The target is an acylphosphatase from a bacterium of the PVC group, and the sequence shown may be one domain of the protein. The site is a glycine-rich loop and the helix that follows it, flanked by the end of a second helix and by the chain's C-terminus. All structures and binding outcomes here are predicted by computation; none is measured in a laboratory.

Target sequence: MKGHSKQHIRCIFHGRVQGVGFRYTTLHVAGRYDVAGHVRNMPDGTVELVAEGAPGEIEKFIAEVEKRMERYISHKTVERSNQIAGLEGFDIAF

Starting binder, a 74-residue minibinder: SREEELRFAREMLKEFWRWLKKQGIIPEDVTFEEALEMMAAGALKKYKPLVDDFGYPLRLVMEDERRRGRRRRQ

The two are predicted to dock like this:
Amino acid sequence: MKGHSKQHIRCIFHGRVQGVGFRYTTLHVAGRYDVAGHVRNMPDGTVELVAEGAPGEIEKFIAEVEKRMERYISHKTVERSNQIAGLEGFDIAF
Amino acid sequence: SREEELRFAREMLKEFWRWLKKQGIIPEDVTFEEALEMMAAGALKKYKPLVDDFGYPLRLVMEDERRRGRRRRQ
Repeated sequence: MKGHSKQHIRCIFHGRVQGVGFRYTTLHVAGRYDVAGHVRNMPDGTVELVAEGAPGEIEKFIAEVEKRMERYISHKTVERSNQIAGLEGFDIAF
Repeated sequence: SREEELRFAREMLKEFWRWLKKQGIIPEDVTFEEALEMMAAGALKKYKPLVDDFGYPLRLVMEDERRRGRRRRQ
């Protein structure tokens, strides 16, 4: 059976990514896609983005966040999984 | 460009201002310009961690307003 399988993704964004509106921008963009998860500032100065949803939705969501914040991002690391946590809604985590 | 960066910063702050209104954090009759002054003056102290997320955009916009004020005084 062809699946509409969800994907779980965890991105860590590096660069000048805190104090530049990254979390709010991510929250705003998330409202335009069918994704669940969170965005959080990490103590080491990075930003963590966790998202669950269809792979195409996640790809579009992350691409738009990256486009908007590209001047601040030096690189990201990505972990993908089919182990779904069942996240609902999208919010800023602290 | 600097113009593009300022436009982006203002857009980000406007979206945050709308969010503040939607959450009931600020009254419906507060204008965007009033909200900018509140954020810059630290009047939203309870929400400081959220306001601090916009440290750079807010500084950029407030510096631009200050420069425009100096040009008008000349």

The binder's third helix meets the target loop, making backbone hydrogen bonds to Gly19, Val20 and Gly21. Its first helix lies against target Gly21, Tyr24 and Arg71. Each candidate is made from the best design so far, the incumbent, and compared with it. All swaps are in the binder.

## Candidate 1: D53T

Binder Asp53, in the third helix, hydrogen-bonds through its backbone to target Val20 and Gly21, rests against Gly21 and Arg23, and forms a salt bridge with Arg23. With threonine here, the design ranks about the same, and the incumbent stays. Thr53 keeps the backbone bonds and the packing on Arg23, which suggests that the salt bridge is dispensable in this design.

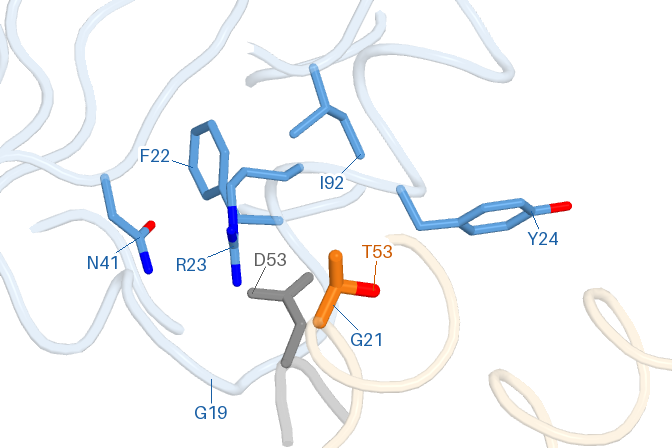
D53T, with the old side chain in gray, the new one in orange, and target residues including Gly21, Phe22, Arg23 and Tyr24 in blue. In every panel, a dashed line is a polar contact in that particular model; the text counts only contacts that most of the models share.

## Candidate 2: L50A

Leu50, also in the binder's third helix, lies against the target's last residue, Phe94. Trimming it to alanine decreases predicted affinity. The model finds no reliable placement for the binder, perhaps because a methyl group cannot supply leucine's hydrophobic bulk.

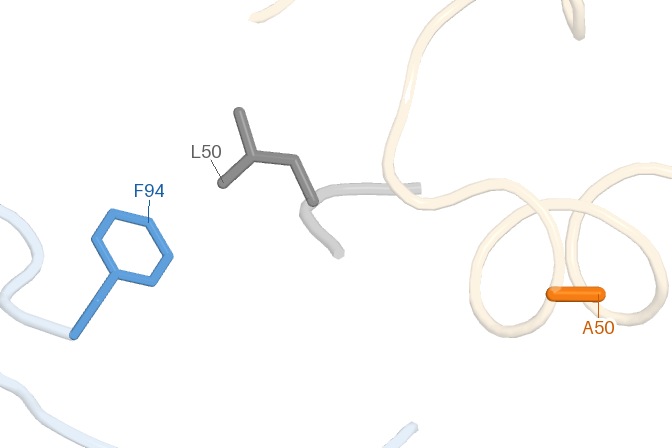
L50A, overlaid on the earlier design's pose, beside target Phe94.

## Candidate 3: Y56K

Binder Tyr56 makes a backbone hydrogen bond to target Gly19 and sets its ring against Tyr72. The lysine version ranks lower, and its binding position is uncertain. A flexible, positive side chain is probably a poor substitute for a ring near target Val20 and the like-charged Arg16.

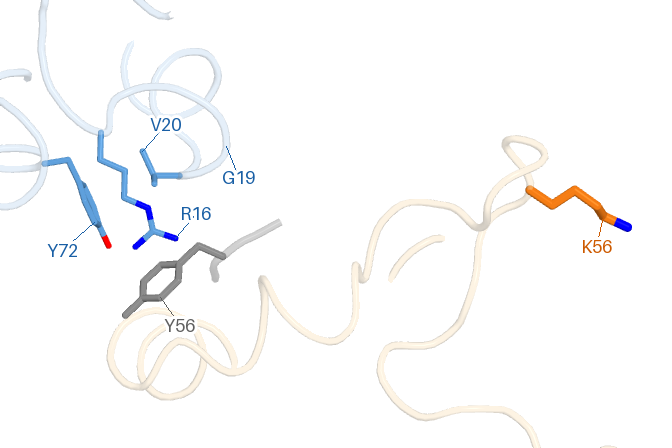
Y56K, superimposed on the earlier pose, with target Arg16, Gly19, Val20 and Tyr72.

## Candidate 4: P49I

Pro49, in the binder's third helix, only grazes target Arg23. Isoleucine in its place ranks worse, with no dependable model of the complex. So faint an original contact does not explain the loss.

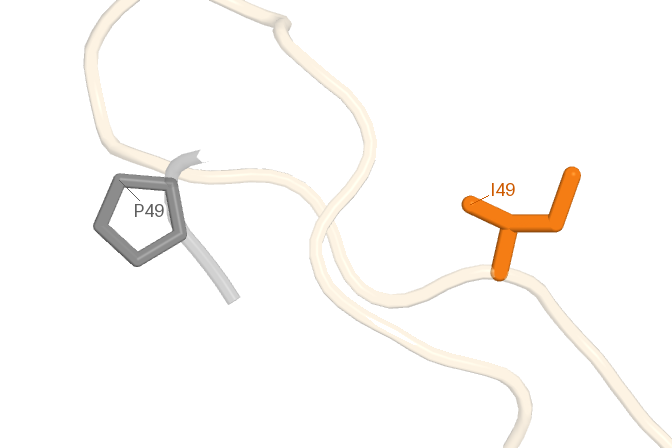
P49I, laid onto the earlier pose, with no target residue near enough to be drawn.

## Candidate 5: E15Y

Glu15, in the binder's first helix, has a hydrogen bond with target Tyr24 that involves the backbone. Predicted affinity decreases when it becomes tyrosine. No convincing pose emerges; a large ring may be hard to fit beside target Tyr24 and His28.

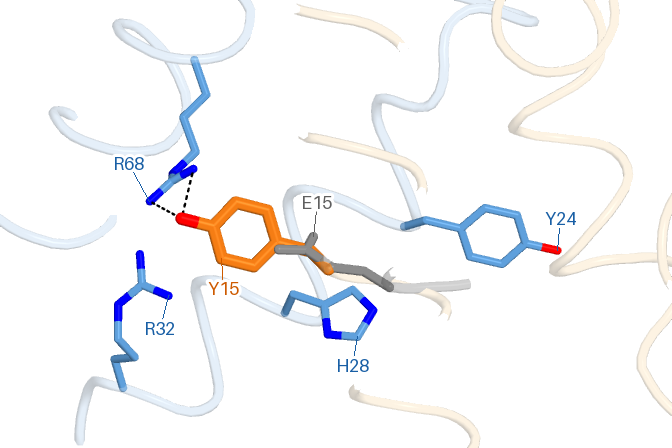
E15Y near target Tyr24, His28, Arg32 and Arg68.

## Candidate 6: L50Y

This swap replaces binder Leu50, the neighbor of target Phe94, with tyrosine. The candidate ranks lower and cannot be placed with confidence. Since alanine also loses, the position seems to need a particular hydrophobic size and shape.

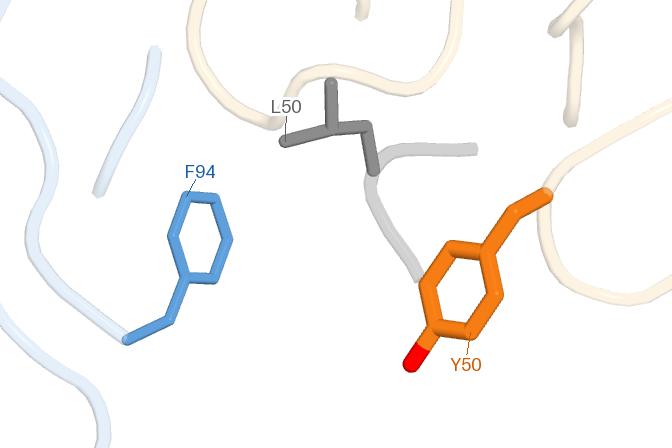
L50Y, overlaid on the earlier pose, next to target Phe94.

## Candidate 7: E15N

Binder Glu15, hydrogen-bonded to target Tyr24, now becomes asparagine. The ranking is essentially unchanged, so the starting design remains the incumbent. Asn15 only brushes Tyr24, while binder Met12 gains contact with target Val20 and binder Asp53 bonds to the backbone of target Phe22. Tyrosine's trouble at position 15 therefore looks more like bulk than the loss of glutamate.

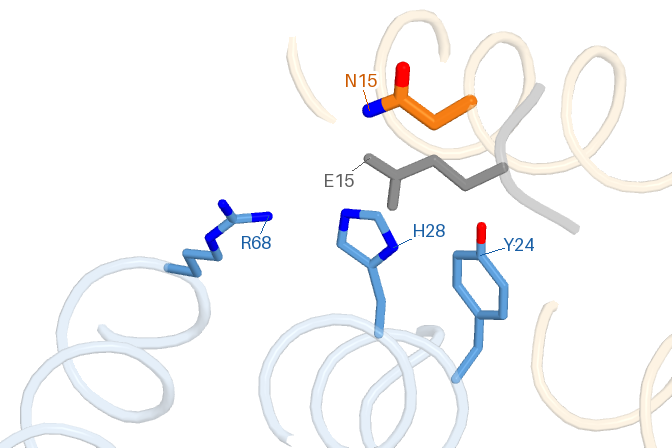
E15N with target Tyr24, His28 and Arg68.

## Candidate 8: L50A and R59Y

Two third-helix residues change: Leu50, which touches target Phe94, and Arg59, which has no consistent target contact. The pair ranks worse, again without a trustworthy pose. L50A loses on its own, so all this shows of R59Y is that it does not rescue that swap.

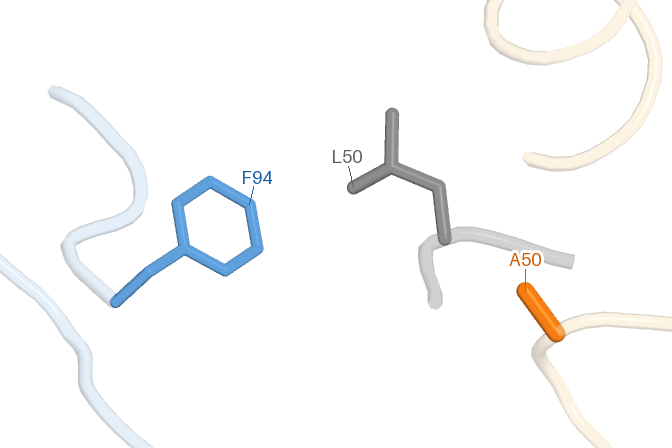
L50A from this pair, superimposed on the earlier pose, beside target Phe94.

## Candidate 9: M12D and W19F

In the binder's first helix, Met12 covers target Gly21 and Trp19 leans on target Tyr24. Swapping both decreases predicted affinity and leaves the binding mode unresolved. Burying an aspartate against the loop could be costly, but the smaller ring at position 19 may also contribute.

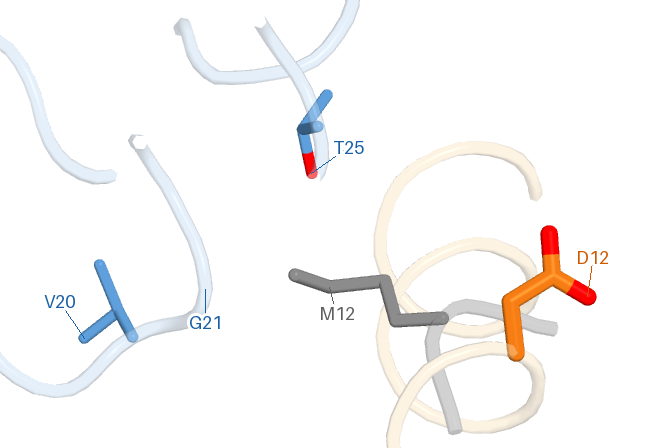
M12D near target Val20, Gly21 and Thr25.

## Candidate 10: Y56F

Binder Tyr56, with its backbone bonded to target Gly19 and its ring on Tyr72, loses its hydroxyl. This candidate ranks better and becomes the incumbent. Phe56 keeps the Gly19 bond but packs against target Arg16 and Val20 instead of Tyr72. Binder Met12 also reaches target Val20, and binder Asp53 bonds to the backbone of target Phe22. Taken with the lysine result, this suggests that the loop suits a nonpolar ring, which can lie along both valine and arginine's carbon chain.

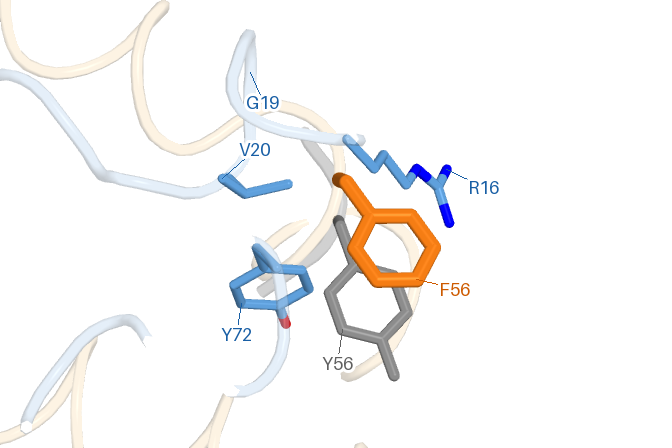
Y56F among target Arg16, Gly19, Val20 and Tyr72.

## Candidate 11: L50S

In the new incumbent, binder Leu50 makes only glancing contact with target Tyr24, Leu27 and Ile92. Serine here ranks far worse, and no credible pose is found. Such light contacts hardly account for the drop, so leucine may also support the binder's own fold.

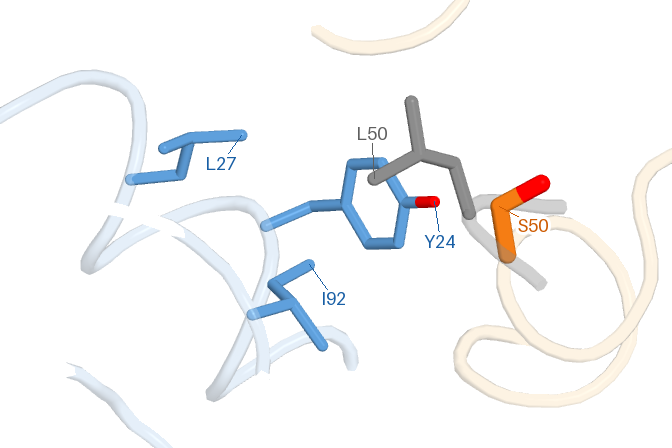
L50S with target Tyr24, Leu27 and Ile92.

## Candidate 12: D53N

Binder Asp53 keeps its original contacts, including the Arg23 salt bridge, and in this incumbent also hydrogen-bonds to the backbone of target Phe22, Arg23 and Tyr24. Changing it to asparagine decreases predicted affinity sharply, with no reliable pose.

This loop normally cradles a phosphate, and its backbone NH groups suit a carboxylate. Charge alone is an incomplete explanation, since neutral threonine is tolerated in the starting design. Asparagine's NH2 may face those donors unfavorably where a small hydroxyl can adapt, though the two swaps are tested in different backgrounds.

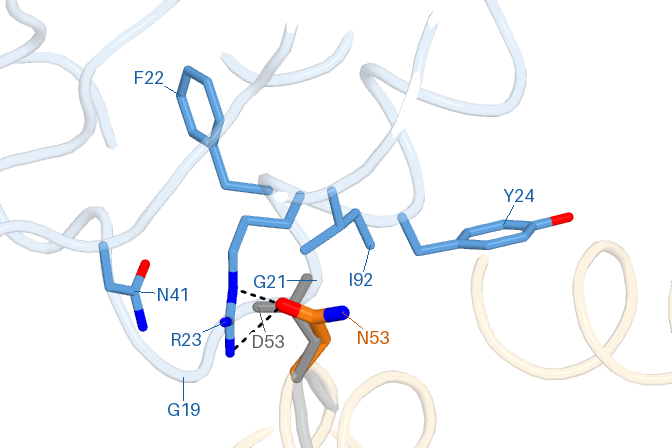
D53N against the target stretch that includes Gly21, Phe22, Arg23 and Tyr24.

## Candidate 13: W19H and P57L

Binder Trp19 rests on target Tyr24, and binder Pro57, in the third helix, on target Val20. With histidine and leucine in these positions, the design ranks higher and takes over as incumbent.

His19 stays on Tyr24. Leu57 keeps the Val20 contact, reaches target Tyr72 and gains a backbone hydrogen bond to Gly19, which proline cannot donate because it has no backbone NH. In the first helix, Glu5 now packs against and hydrogen-bonds to target Tyr72, and Phe8 meets target Met69. The binder's Met12 loses its contact with Val20, and its Glu15 loses a salt bridge with Arg68. The new backbone bond is a plausible cause of the gain, but neither swap is tested alone.

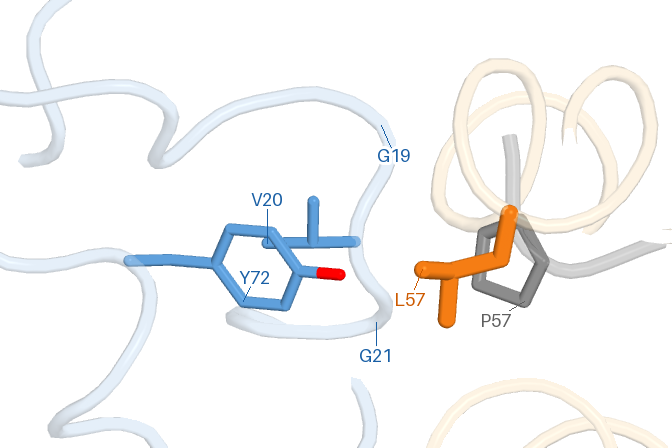
P57L with target Gly19, Val20, Gly21 and Tyr72.

## Candidate 14: F8M and F16W

Both swaps fall in the binder's first helix, where Phe8 sits against target Met69, Arg71 and Tyr72, and Phe16 against target Tyr24. The candidate ranks much lower. Met8 retains only Arg71, while Trp16 stays on Tyr24. Binder His19 gains a hydrogen bond to Tyr24, but Glu5 loses target Tyr72 and Met12 loses target Gly21. The helix seems to sit less well, whether from the missing ring at 8, the larger one at 16, or both.

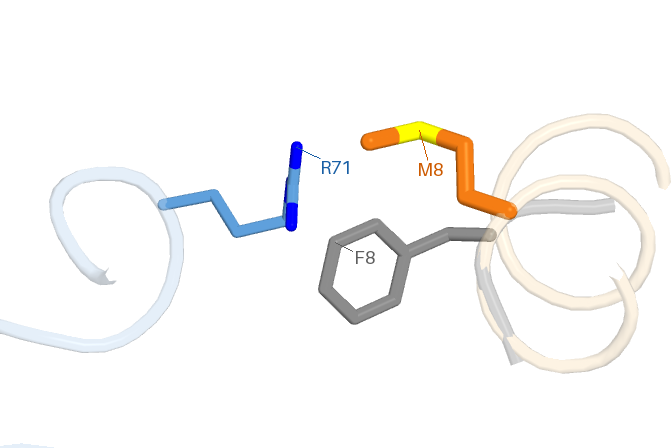
F8M beside target Arg71, with the old binder laid onto the new pose.

## Candidate 15: F54Q

Phe54, in the binder's third helix, packs against target Gly21 and Tyr24. Glutamine brings a large decrease in predicted affinity. It merely skims Gly19, Gly21 and Tyr24, and binder Glu5 and Leu57 no longer pack on target Tyr72, although binder Glu15 regains its salt bridge with Arg68. Glycine leaves a flat surface beside the tyrosine, which a ring probably covers much better than a flexible amide.

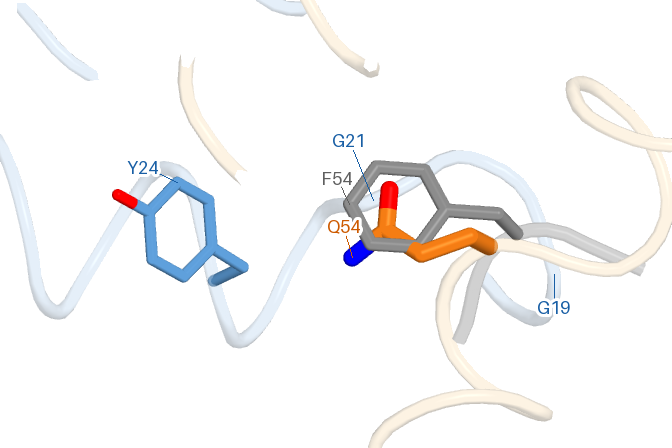
F54Q facing target Gly19, Gly21 and Tyr24.

## Candidate 16: E5R and L60Y

Binder Glu5 packs on target Tyr72 and hydrogen-bonds to it, while Leu60, in the third helix, has no lasting target contact. Together the swaps rank far worse. Arg5 gives up Tyr72 and scarcely touches target Arg71, Tyr60 makes no regular contact, and binder Met12 replaces Phe8 against target Met69. Repulsion between the arginines is plausible, but Tyr60 could also disturb the binder internally.

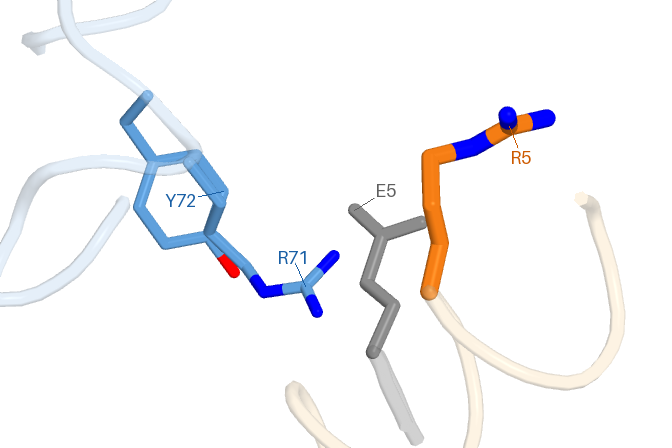
E5R near target Arg71 and Tyr72.

## Candidate 17: E4D and L57M

Binder Glu4, in the first helix, grazes target Arg71; binder Leu57 bonds to the Gly19 backbone and packs on Val20 and Tyr72. Predicted affinity decreases for this pair. Asp4 and Met57 reproduce those contacts, yet binder Glu5 loses target Tyr72 and Phe8 loses target Met69. The first helix may shift, and either swap could be responsible.

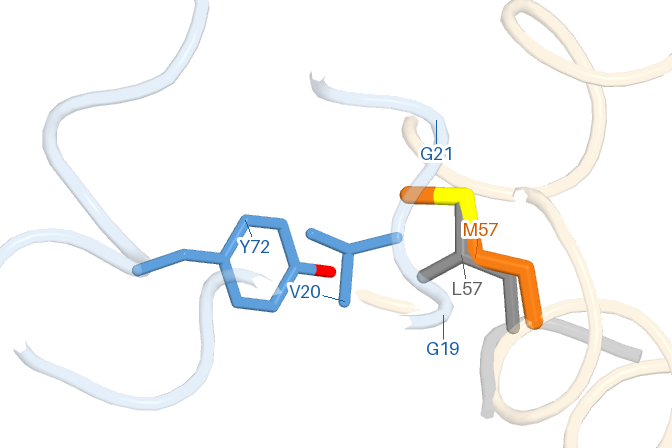
L57M with target Gly19, Val20, Gly21 and Tyr72.

## Candidate 18: E5T and L57V

Binder Glu5 and Leu57 both touch target Tyr72, and Leu57 also engages Gly19 and Val20. Shortening the two ranks lower. Thr5 only just reaches target Arg71, and Val57 holds Gly19 and Val20 but misses Tyr72. Binder Phe8 leaves Met69 and Tyr72, while binder Met12 trades Gly21 for Met69. Losing the cluster around Tyr72 is the likely cost, though it cannot be assigned to one swap.

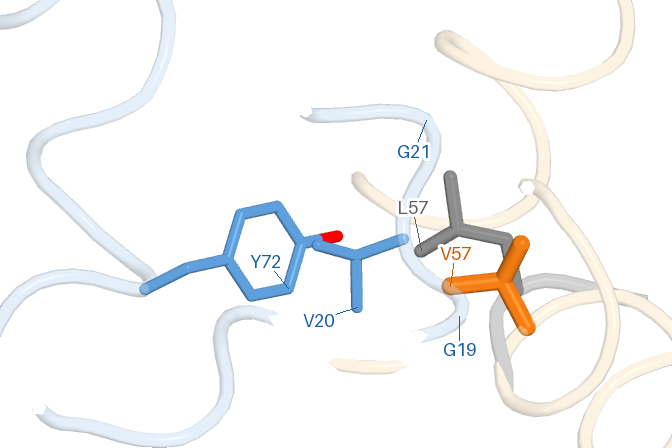
L57V shown with target Gly19, Val20, Gly21 and Tyr72.

## Candidate 19: P49Y

In the present incumbent, binder Pro49 lies against target Phe94. Tyrosine here increases predicted affinity, and the swap is kept. Tyr49 touches the same residue, so the contacts alone do not explain the gain. A broad ring may cover Phe94 better than proline does. Isoleucine's earlier loss shows that simply removing proline is not enough, at least in the starting design.

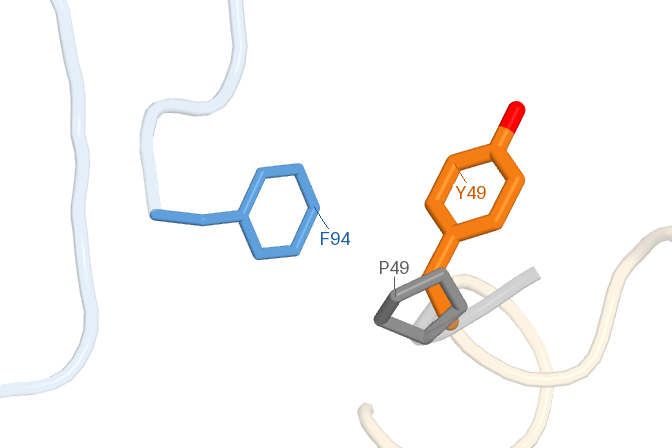
P49Y beside target Phe94.

## What the target favors

The best design is candidate 19, which carries W19H, P49Y, Y56F and P57L. It ranks far better than the start, and its interface is predicted with confidence.

Final sequence: SREEELRFAREMLKEFWRHLKKQGIIPEDVTFEEALEMMAAGALKKYKYLVDDFGFLLRLVMEDERRRGRRRRQ

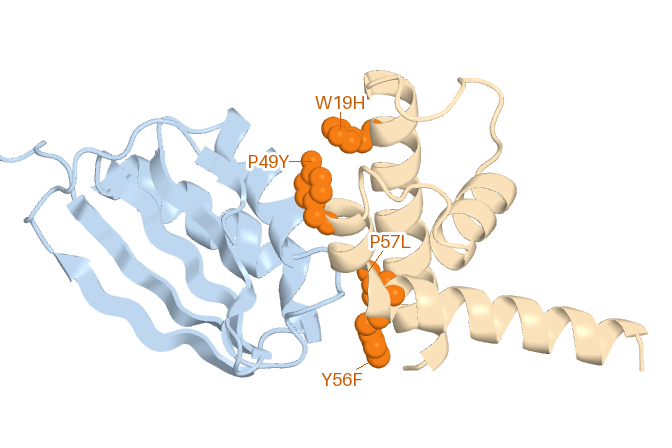
The whole final complex, with the target in pale blue, the binder in pale orange and the side chains that differ from the start as orange spheres.

The predictions favor a binder whose residues 53 to 57 match the target loop backbone to backbone, with 53 bonding to Val20 and Gly21, and 55, 56 and 57 to Gly19. Aspartate at 53 also engages the backbone of target Phe22 through Tyr24 and the charge of Arg23; threonine is tolerated in the starting design. Phenylalanine suits 54, over target Gly21 and Tyr24, and 56, against Arg16 and Val20. Leucine at 57 offers both a backbone NH and the reach to touch Tyr72.

Around that core, the favored design sets binder Glu5 and Phe8 on target Tyr72, Met12 on Gly21, and Phe16 and His19 on Tyr24, with His19 also hydrogen-bonding to target His28. Evidence for these first-helix residues comes only from paired swaps. At the other edge, the predictions prefer tyrosine at 49, against target Phe94, and leucine at 50 over alanine, serine or tyrosine. They argue against asparagine at 53, glutamine at 54, lysine at 56, isoleucine at 49 and tyrosine at 15, and against changes that loosen the binder's hold on target Tyr72.